The target is a bacterial protein of the DUF5713 family, or possibly one domain of it, and the binder was an 89-residue minibinder. All structures and binding effects described here were predicted by computation, not measured.

Target sequence: MCNFLVDKCKAIFLNVCERIEQEKPQNLDKLYAITHEATEQINDLQDEFDENDSEIETVARDCFGTTMYFIAQTYGFEDADIEELIAPRDW

Starting binder sequence: DKKLSDNQENKLDKLADKIEALIPDVADDPPLAMLVALFSDKKGMRKLSVTARVNMAKGLYQSFVDKGRTKTAKKYKKILDEILKVVNN

A model of the two together, with the target as the first chain:
Amino acid sequence: MCNFLVDKCKAIFLNVCERIEQEKPQNLDKLYAITHEATEQINDLQDEFDENDSEIETVARDCFGTTMYFIAQTYGFEDADIEELIAPRDW
Amino acid sequence: DKKLSDNQENKLDKLADKIEALIPDVADDPPLAMLVALFSDKKGMRKLSVTARVNMAKGLYQSFVDKGRTKTAKKYKKILDEILKVVNN
């Protein structure tokens, strides 16, 4: 897995955490607004992978969903649906 | 929420290095490897509330247990106990 692309994914997930702490979403719809924007940023990274002759592997796709779910659980959104968290994904 | 002293943050930075060293143990499970990498990011973790960092640290332990990574979980548990000591002092 390309190291610089892993670093970019980490930055996106850390930003999700920061936004949750700043915006304090009070319901799942507000949480999903944050995670949907982050998922669109991950979509944009696929284009960057293609430009560098790298490709997000199928296993990496599981990473993104699992990590988003972990973050939601961390902040007490136990009813969050993993499919909803990453709904706008194109991967 | 709670603010950590520079001394506490420096101790957590050293513990983050120990967490990063666990990546080879879980390299065959990319979701776990991503979580380990995320939690070992010193600059990123310093931006988060202490409550979130503690919950993440506990959640990572549970992730190792849930995946049956008993040896890794035992190594990490020692690190988690140190994190909790640092944060509570």

The site lay on the target's helices. One stretch supplied Val6, Cys9, Lys10, Phe13, Leu14, Cys17, Glu18 and Glu21, and another supplied Val59, Asp62, Cys63, Thr66, Thr67, Phe70, Thr74 and Tyr75. The binder met this mix of nonpolar and polar side chains mainly with its second and fourth helices and neighbouring loops. All mutations were in the binder, and each step was built on, and compared with, the running best.

## Step 1

Leu35Ala shortened a second-helix residue that rested against the target's Thr67 and Phe70. It was predicted to improve binding and became the running best. Ala35 touched only Phe70, but the binder's Pro30 reached Cys63, its Leu38 reached Phe13, and its Lys47 formed a salt bridge with Glu18. Removing bulk may have let the surrounding surface settle closer.

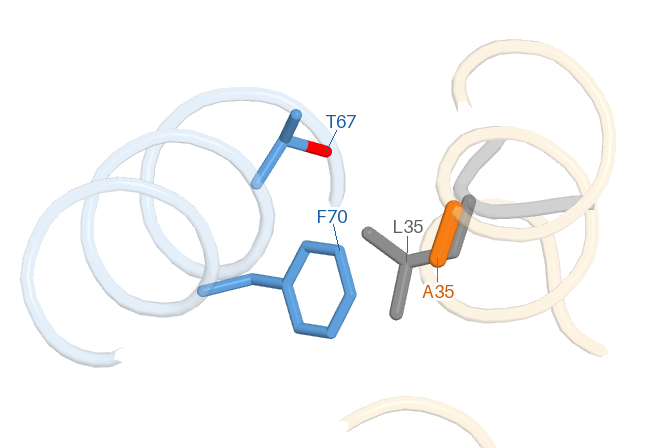
Leu35Ala beside the target's Thr67 and Phe70, with the old side chain in gray, the new one in orange and target residues in blue. Throughout, dashed lines are the polar contacts of just the one model drawn; the text follows the consensus of the predictions, so the two can differ.

## Step 2

Pro31Thr + Ala35His + Lys78Pro changed two second-helix residues and one in the fifth helix. Pro31 had lain against the target's Asp62, Cys63 and Thr66, Ala35 against Phe70, and Lys78 had no steady contact. Predicted binding was essentially unchanged, and the set was not kept. Thr31 hydrogen-bonded to Thr66, His35 bonded to Thr67 and touched Phe70, and Pro78 stayed off the target. Lost packing at position 31, or a helix disturbed by proline, may have offset the new bonds.

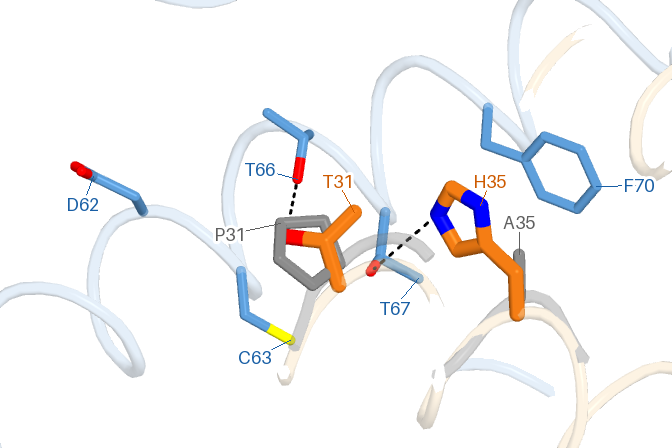
Pro31Thr + Ala35His near the target's Asp62, Cys63, Thr66, Thr67 and Phe70.

## Step 3

Pro31Thr was tried alone, again replacing the ring that met the target's Asp62, Cys63 and Thr66. It was predicted to be tolerated, without displacing the running best. Thr31 touched only Thr66, with no hydrogen bond, and the binder's Ala35 lost Phe70. Proline's broader contact was apparently dispensable.

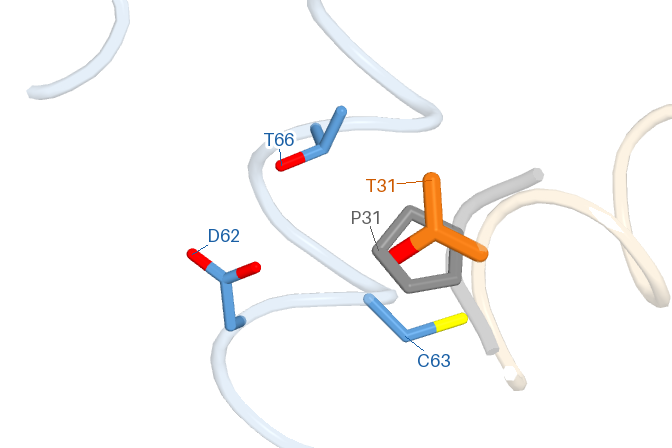
Pro31Thr with the target's Asp62, Cys63 and Thr66.

## Step 4

Leu48Phe altered a loop residue nestled against the target's Cys17, Glu18 and Glu21. The result was a far poorer predicted binder and was discarded. Phe48 added Leu14, but contacts shifted elsewhere: the binder's Met56 traded Phe70 for Cys17 and Tyr75, Phe39 reached Phe70, Lys47 lost packing on Glu18, and Asn55 lost packing on Thr74. The ring was probably too large to fit without displacing its neighbours.

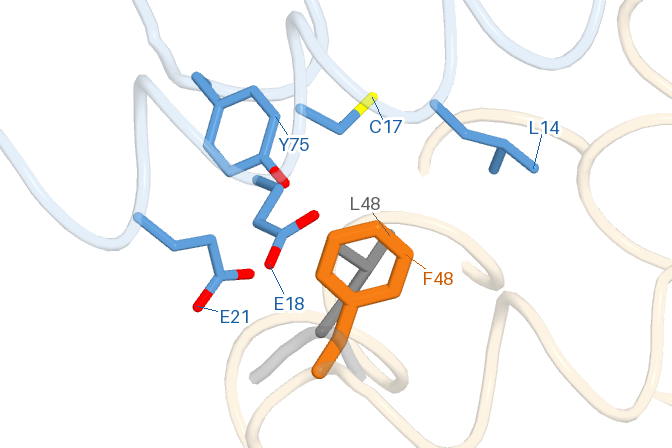
Leu48Phe among the target's Leu14, Cys17, Glu18, Glu21 and Tyr75.

## Step 5

Leu60Trp enlarged a fourth-helix residue that only grazed the target's Phe70. This was predicted to weaken binding and was dropped. Trp60 did pack against Phe70, but the binder's Ala35 lost that residue, Leu38 lost Phe13, and Asn55 lost its hydrogen bond to the Thr74 backbone. The bulky indole may have wedged the surfaces apart.

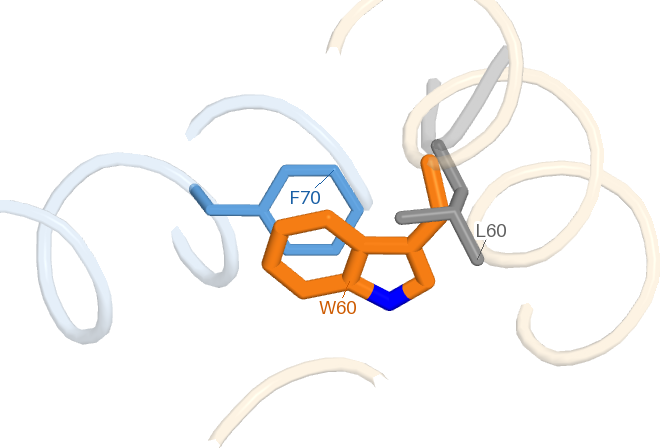
Leu60Trp next to the target's Phe70.

## Step 6

Ala37Ser added a hydroxyl to a second-helix residue in marginal contact with the target's Lys10. Predicted binding stayed about level, so alanine remained. Ser37 hydrogen-bonded to Lys10, but such a bond may earn little when water can serve either partner equally well.

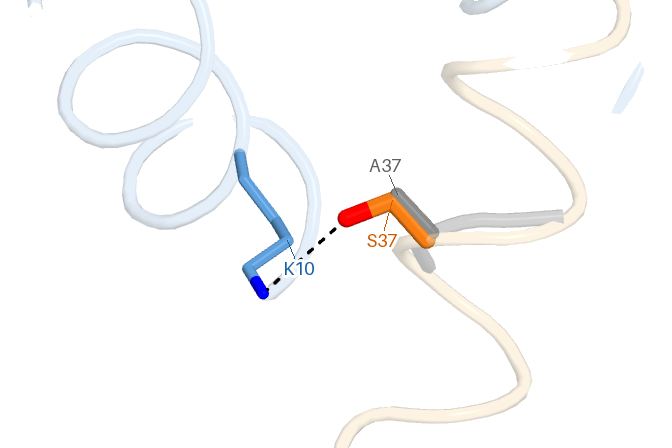
Ala37Ser beside the target's Lys10.

## Step 7

Leu48Ile rearranged the branching of the loop side chain lying on the target's Cys17, Glu18 and Glu21. The swap was predicted to be tolerated and was not adopted. Ile48 held Cys17 and Glu21 while letting go of Glu18. Set against phenylalanine, this suggested room for an aliphatic group of about leucine's size.

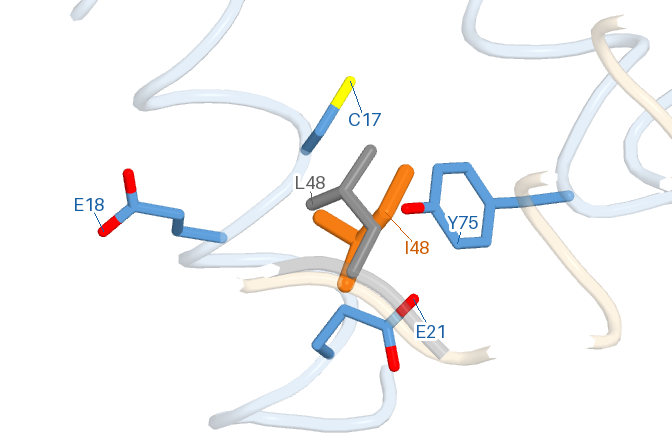
Leu48Ile with the target's Cys17, Glu18, Glu21 and Tyr75.

## Step 8

Leu60Ile returned to the residue at the fringe of the target's Phe70. It made no clear difference to predicted binding, and leucine stayed. Ile60 packed against Phe70 without the losses seen with tryptophan, probably because it added no volume.

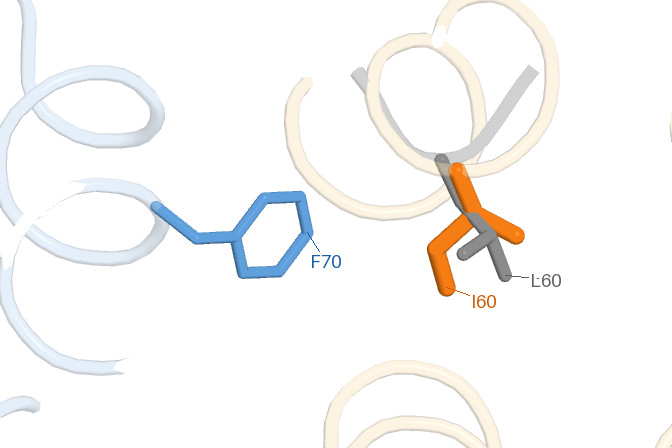
Leu60Ile next to the target's Phe70.

## Step 9

Ala33Val changed a second-helix residue with no lasting target contact. The variant was a comparable predicted binder and was set aside. Val33 also stayed clear of the target, which likely explains the indifference, although the binder's Met34 picked up Val6.

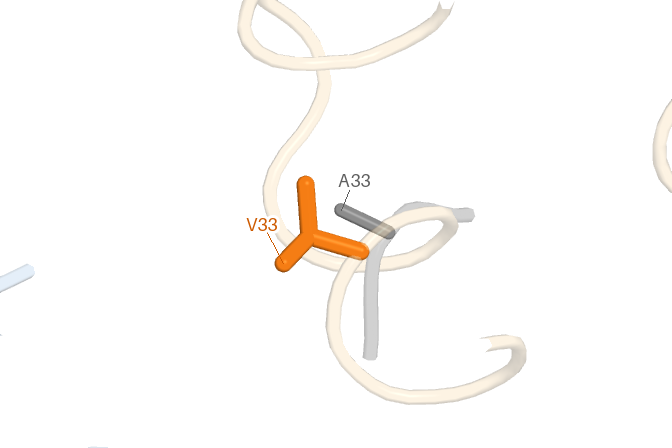
Ala33Val, with no target residue near enough to be drawn.

## Step 10

Pro31Asp + Leu38Trp + Leu60Met replaced three residues. Pro31 had covered the target's Asp62, Cys63 and Thr66, Leu38 had covered Lys10, Phe13 and Leu14, and Leu60 had skimmed Phe70. Together they were predicted to impair binding and were rejected. Asp31 retained only Thr66, Trp38 exchanged Leu14 for Cys17, and Met60 remained marginal. The binder's Met34 lost Lys10 and Thr67, and Ala35 lost Phe70. Crowding by tryptophan and repulsion from the target's Asp62 were both plausible, but neither was isolated.

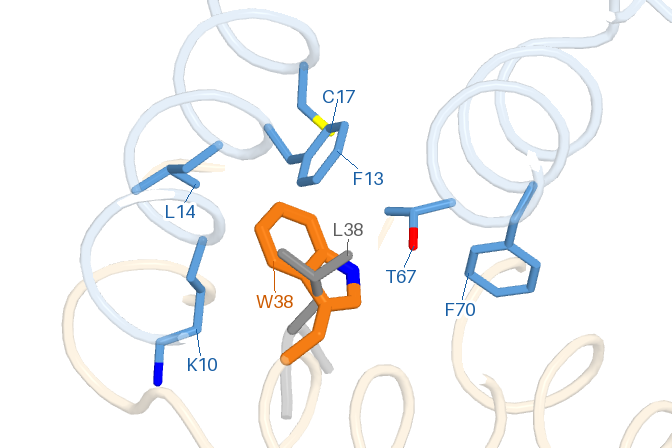
Leu38Trp among the target's Lys10, Phe13, Leu14, Cys17, Thr67 and Phe70.

## Step 11

Leu60Phe put an aromatic ring where leucine had just brushed the target's Phe70. It was predicted to be damaging and was not kept. Phe60 itself hardly reached Phe70, while the binder's Ala35 lost that contact and Asn55 stopped packing on Thr74. As with tryptophan, the ring seemed to unsettle the nearby fit.

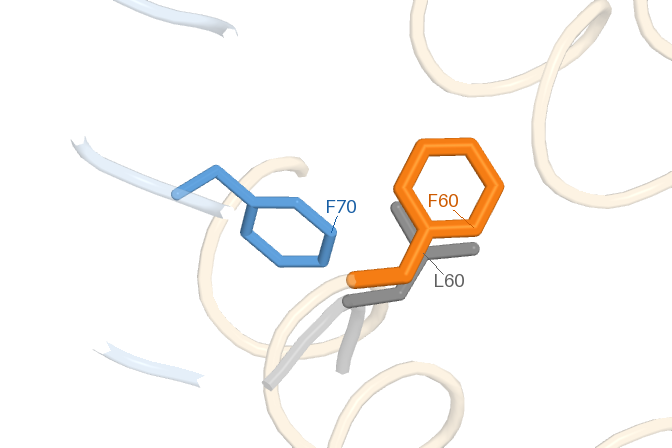
Leu60Phe next to the target's Phe70.

## Step 12

Met34Trp + Ala35Gln + Asn55Val touched both main binding helices. Met34 had contacted the target's Lys10, Phe13 and Thr67, Ala35 had met Phe70, and Asn55 had packed on Thr74 and hydrogen-bonded to its backbone. This combination was a poorer predicted binder and was abandoned. Trp34 added Val6, Cys9, Cys63 and a hydrogen bond to Thr67, and Gln35 kept Phe70. Val55 still touched Thr74 but could not form the side-chain hydrogen bond, and the three contacts gained in step 1 disappeared. Either bulk or the missing bond could have been responsible.

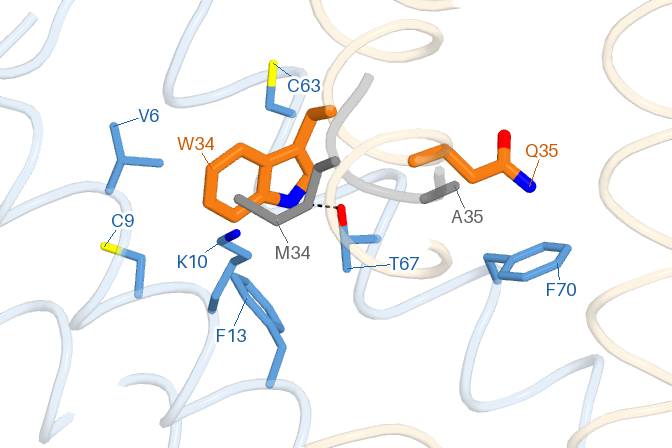
Met34Trp + Ala35Gln with the target's Val6, Cys9, Lys10, Phe13, Cys63, Thr67 and Phe70.

## Step 13

Ser49Tyr enlarged a loop residue that hydrogen-bonded to the target's Glu21 through both backbone and side chain. The predicted effect was neutral, and serine was retained. Tyr49 preserved the backbone bond, packed on Glu21, and bonded to Glu21's backbone and to Lys24. These contacts may simply have compensated for the lost serine bond.

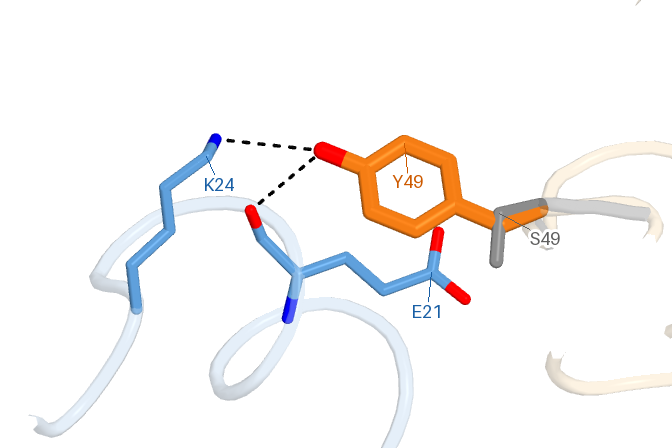
Ser49Tyr with the target's Glu21 and Lys24.

## Step 14

Pro31Thr + Ala35His + Phe39Val fell entirely within the second helix. Pro31 had sat on the target's Asp62, Cys63 and Thr66, Ala35 on Phe70, and Phe39 had no stable contact. The trio was predicted to strengthen binding and became the running best.

Thr31 and His35 hydrogen-bonded to Thr66 and Thr67 respectively, His35 packed on Thr67 and Phe70, and Val39 lightly brushed Phe70. The binder's Pro30 lost Cys63, and Lys47 lost its salt bridge. The same hydrogen bonds had brought no net gain in step 2, so either the smaller Val39 made useful room or Pro78 had masked a benefit there.

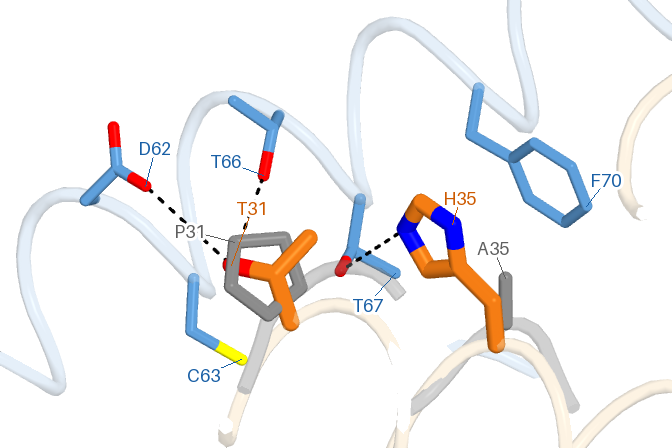
Pro31Thr + Ala35His beside the target's Asp62, Cys63, Thr66, Thr67 and Phe70.

## Step 15

Thr31Arg replaced the hydrogen-bond partner of the target's Thr66. It was predicted to weaken binding, so threonine stayed. Arg31 packed on Asp62 and Cys63 and formed a salt bridge with Asp62, but the Thr66 bond vanished, as did the bond from the binder's His35 to Thr67. A long, flexible side chain probably fitted this spot less well than a compact one, despite the complementary charge.

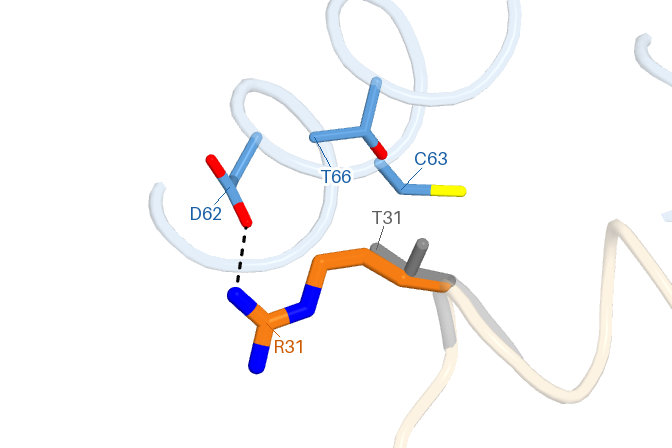
Thr31Arg with the target's Asp62, Cys63 and Thr66.

## Step 16

Ala37Val added bulk where alanine scarcely reached the target's Lys10. Binding was predicted to be much the same, and the mutation was not carried forward. Val37 contacted Val6 and Lys10 while the binder's Met34 lost Lys10, apparently an even trade.

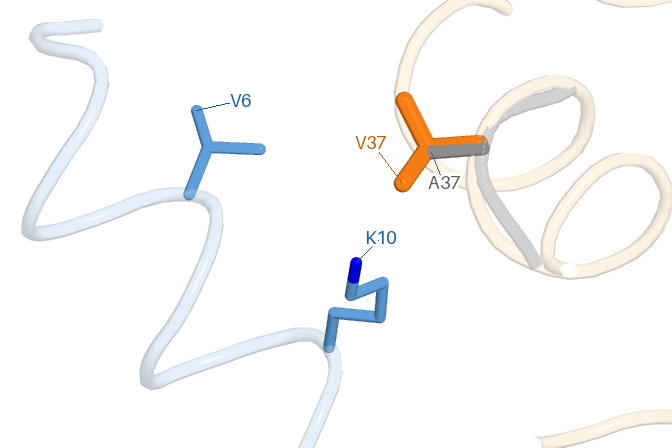
Ala37Val beside the target's Val6 and Lys10.

## Step 17

Pro30Ile + His35Gln + Ala52Leu spanned the second and fourth helices. Pro30 had touched the target's Val59, His35 had bonded to Thr67 and packed on it and Phe70, and Ala52 had rested on Tyr75. The set was predicted to impair binding severely and was discarded. Ile30 added Met1 and Cys63, Leu52 added Glu21 and Thr74, and the binder's Lys47 regained its salt bridge, but Gln35 kept only Phe70. Overfilling at position 30 or 52, or the loss of Thr67, could each have contributed.

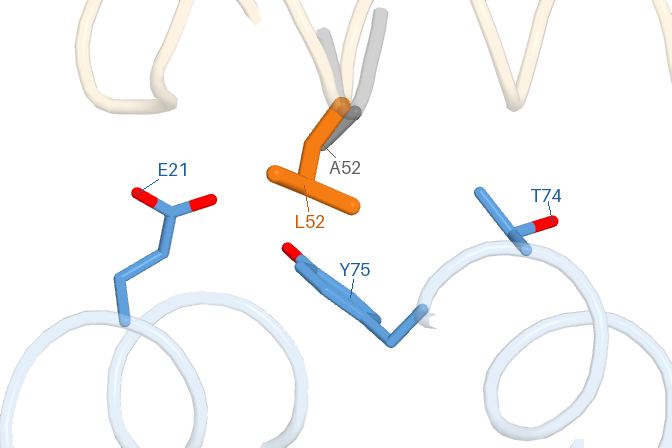
Ala52Leu among the target's Glu21, Thr74 and Tyr75.

## Step 18

His35Leu restored the starting residue in place of the histidine that bonded to the target's Thr67 and packed on Thr67 and Phe70. It was predicted to be tolerated, and histidine stayed. Leu35 kept both packing contacts, so the hydrogen bond appeared nonessential. Leucine had fared worse than alanine in step 1, suggesting that the preference here depended on neighbours such as Thr31 and Val39.

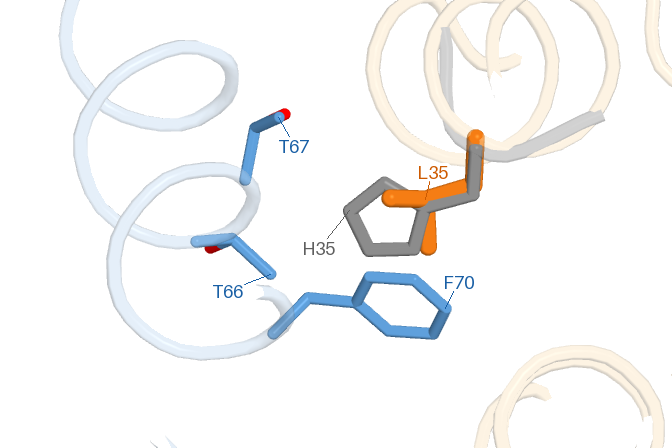
His35Leu with the target's Thr66, Thr67 and Phe70.

## The overall best design

The best design came from step 14 and differed from the start by Pro31Thr + Leu35His + Phe39Val. It was a far better predicted binder than the start, with a confidently modelled interface.

Final binder sequence: DKKLSDNQENKLDKLADKIEALIPDVADDPTLAMHVALVSDKKGMRKLSVTARVNMAKGLYQSFVDKGRTKTAKKYKKILDEILKVVNN

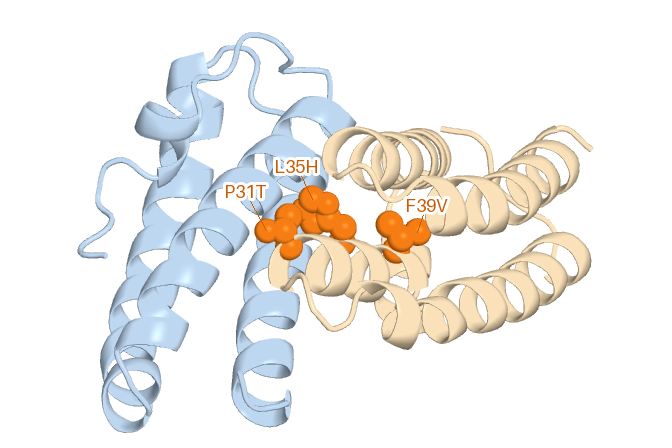
The whole final complex, with the target in pale blue, the binder in pale orange and side chains that differ from the start as orange spheres.

## What this target wants

The predictions favored moderately sized nonpolar side chains over the middle of the site. The binder's Met34 and Leu38 covered the target's Lys10 and Phe13, Met56 covered Phe70 and Thr74, and leucine or isoleucine at position 48 suited Cys17 and Glu21. Pro30 on Val59 and Ala52 on Tyr75 supplied compact contacts. Histidine or leucine at binder position 35 fitted Thr67 and Phe70 when accompanied by Thr31 and Val39.

Polar contacts in the best model paired the binder's Thr31 with Thr66, Asp41 with Lys10, Ser49 with Glu21, and Asn55 with the Thr74 backbone. Binder positions 33, 37 and 49 accepted the substitutions tried without predicted gain.

The predictions disfavored aromatic rings at binder positions 48 and 60 and arginine at 31. Larger residues at 30, 34, 38 and 52 were suspect, though tested only in combinations. Overall, they favored preserving the fit of the whole surface over adding contacts at a single position.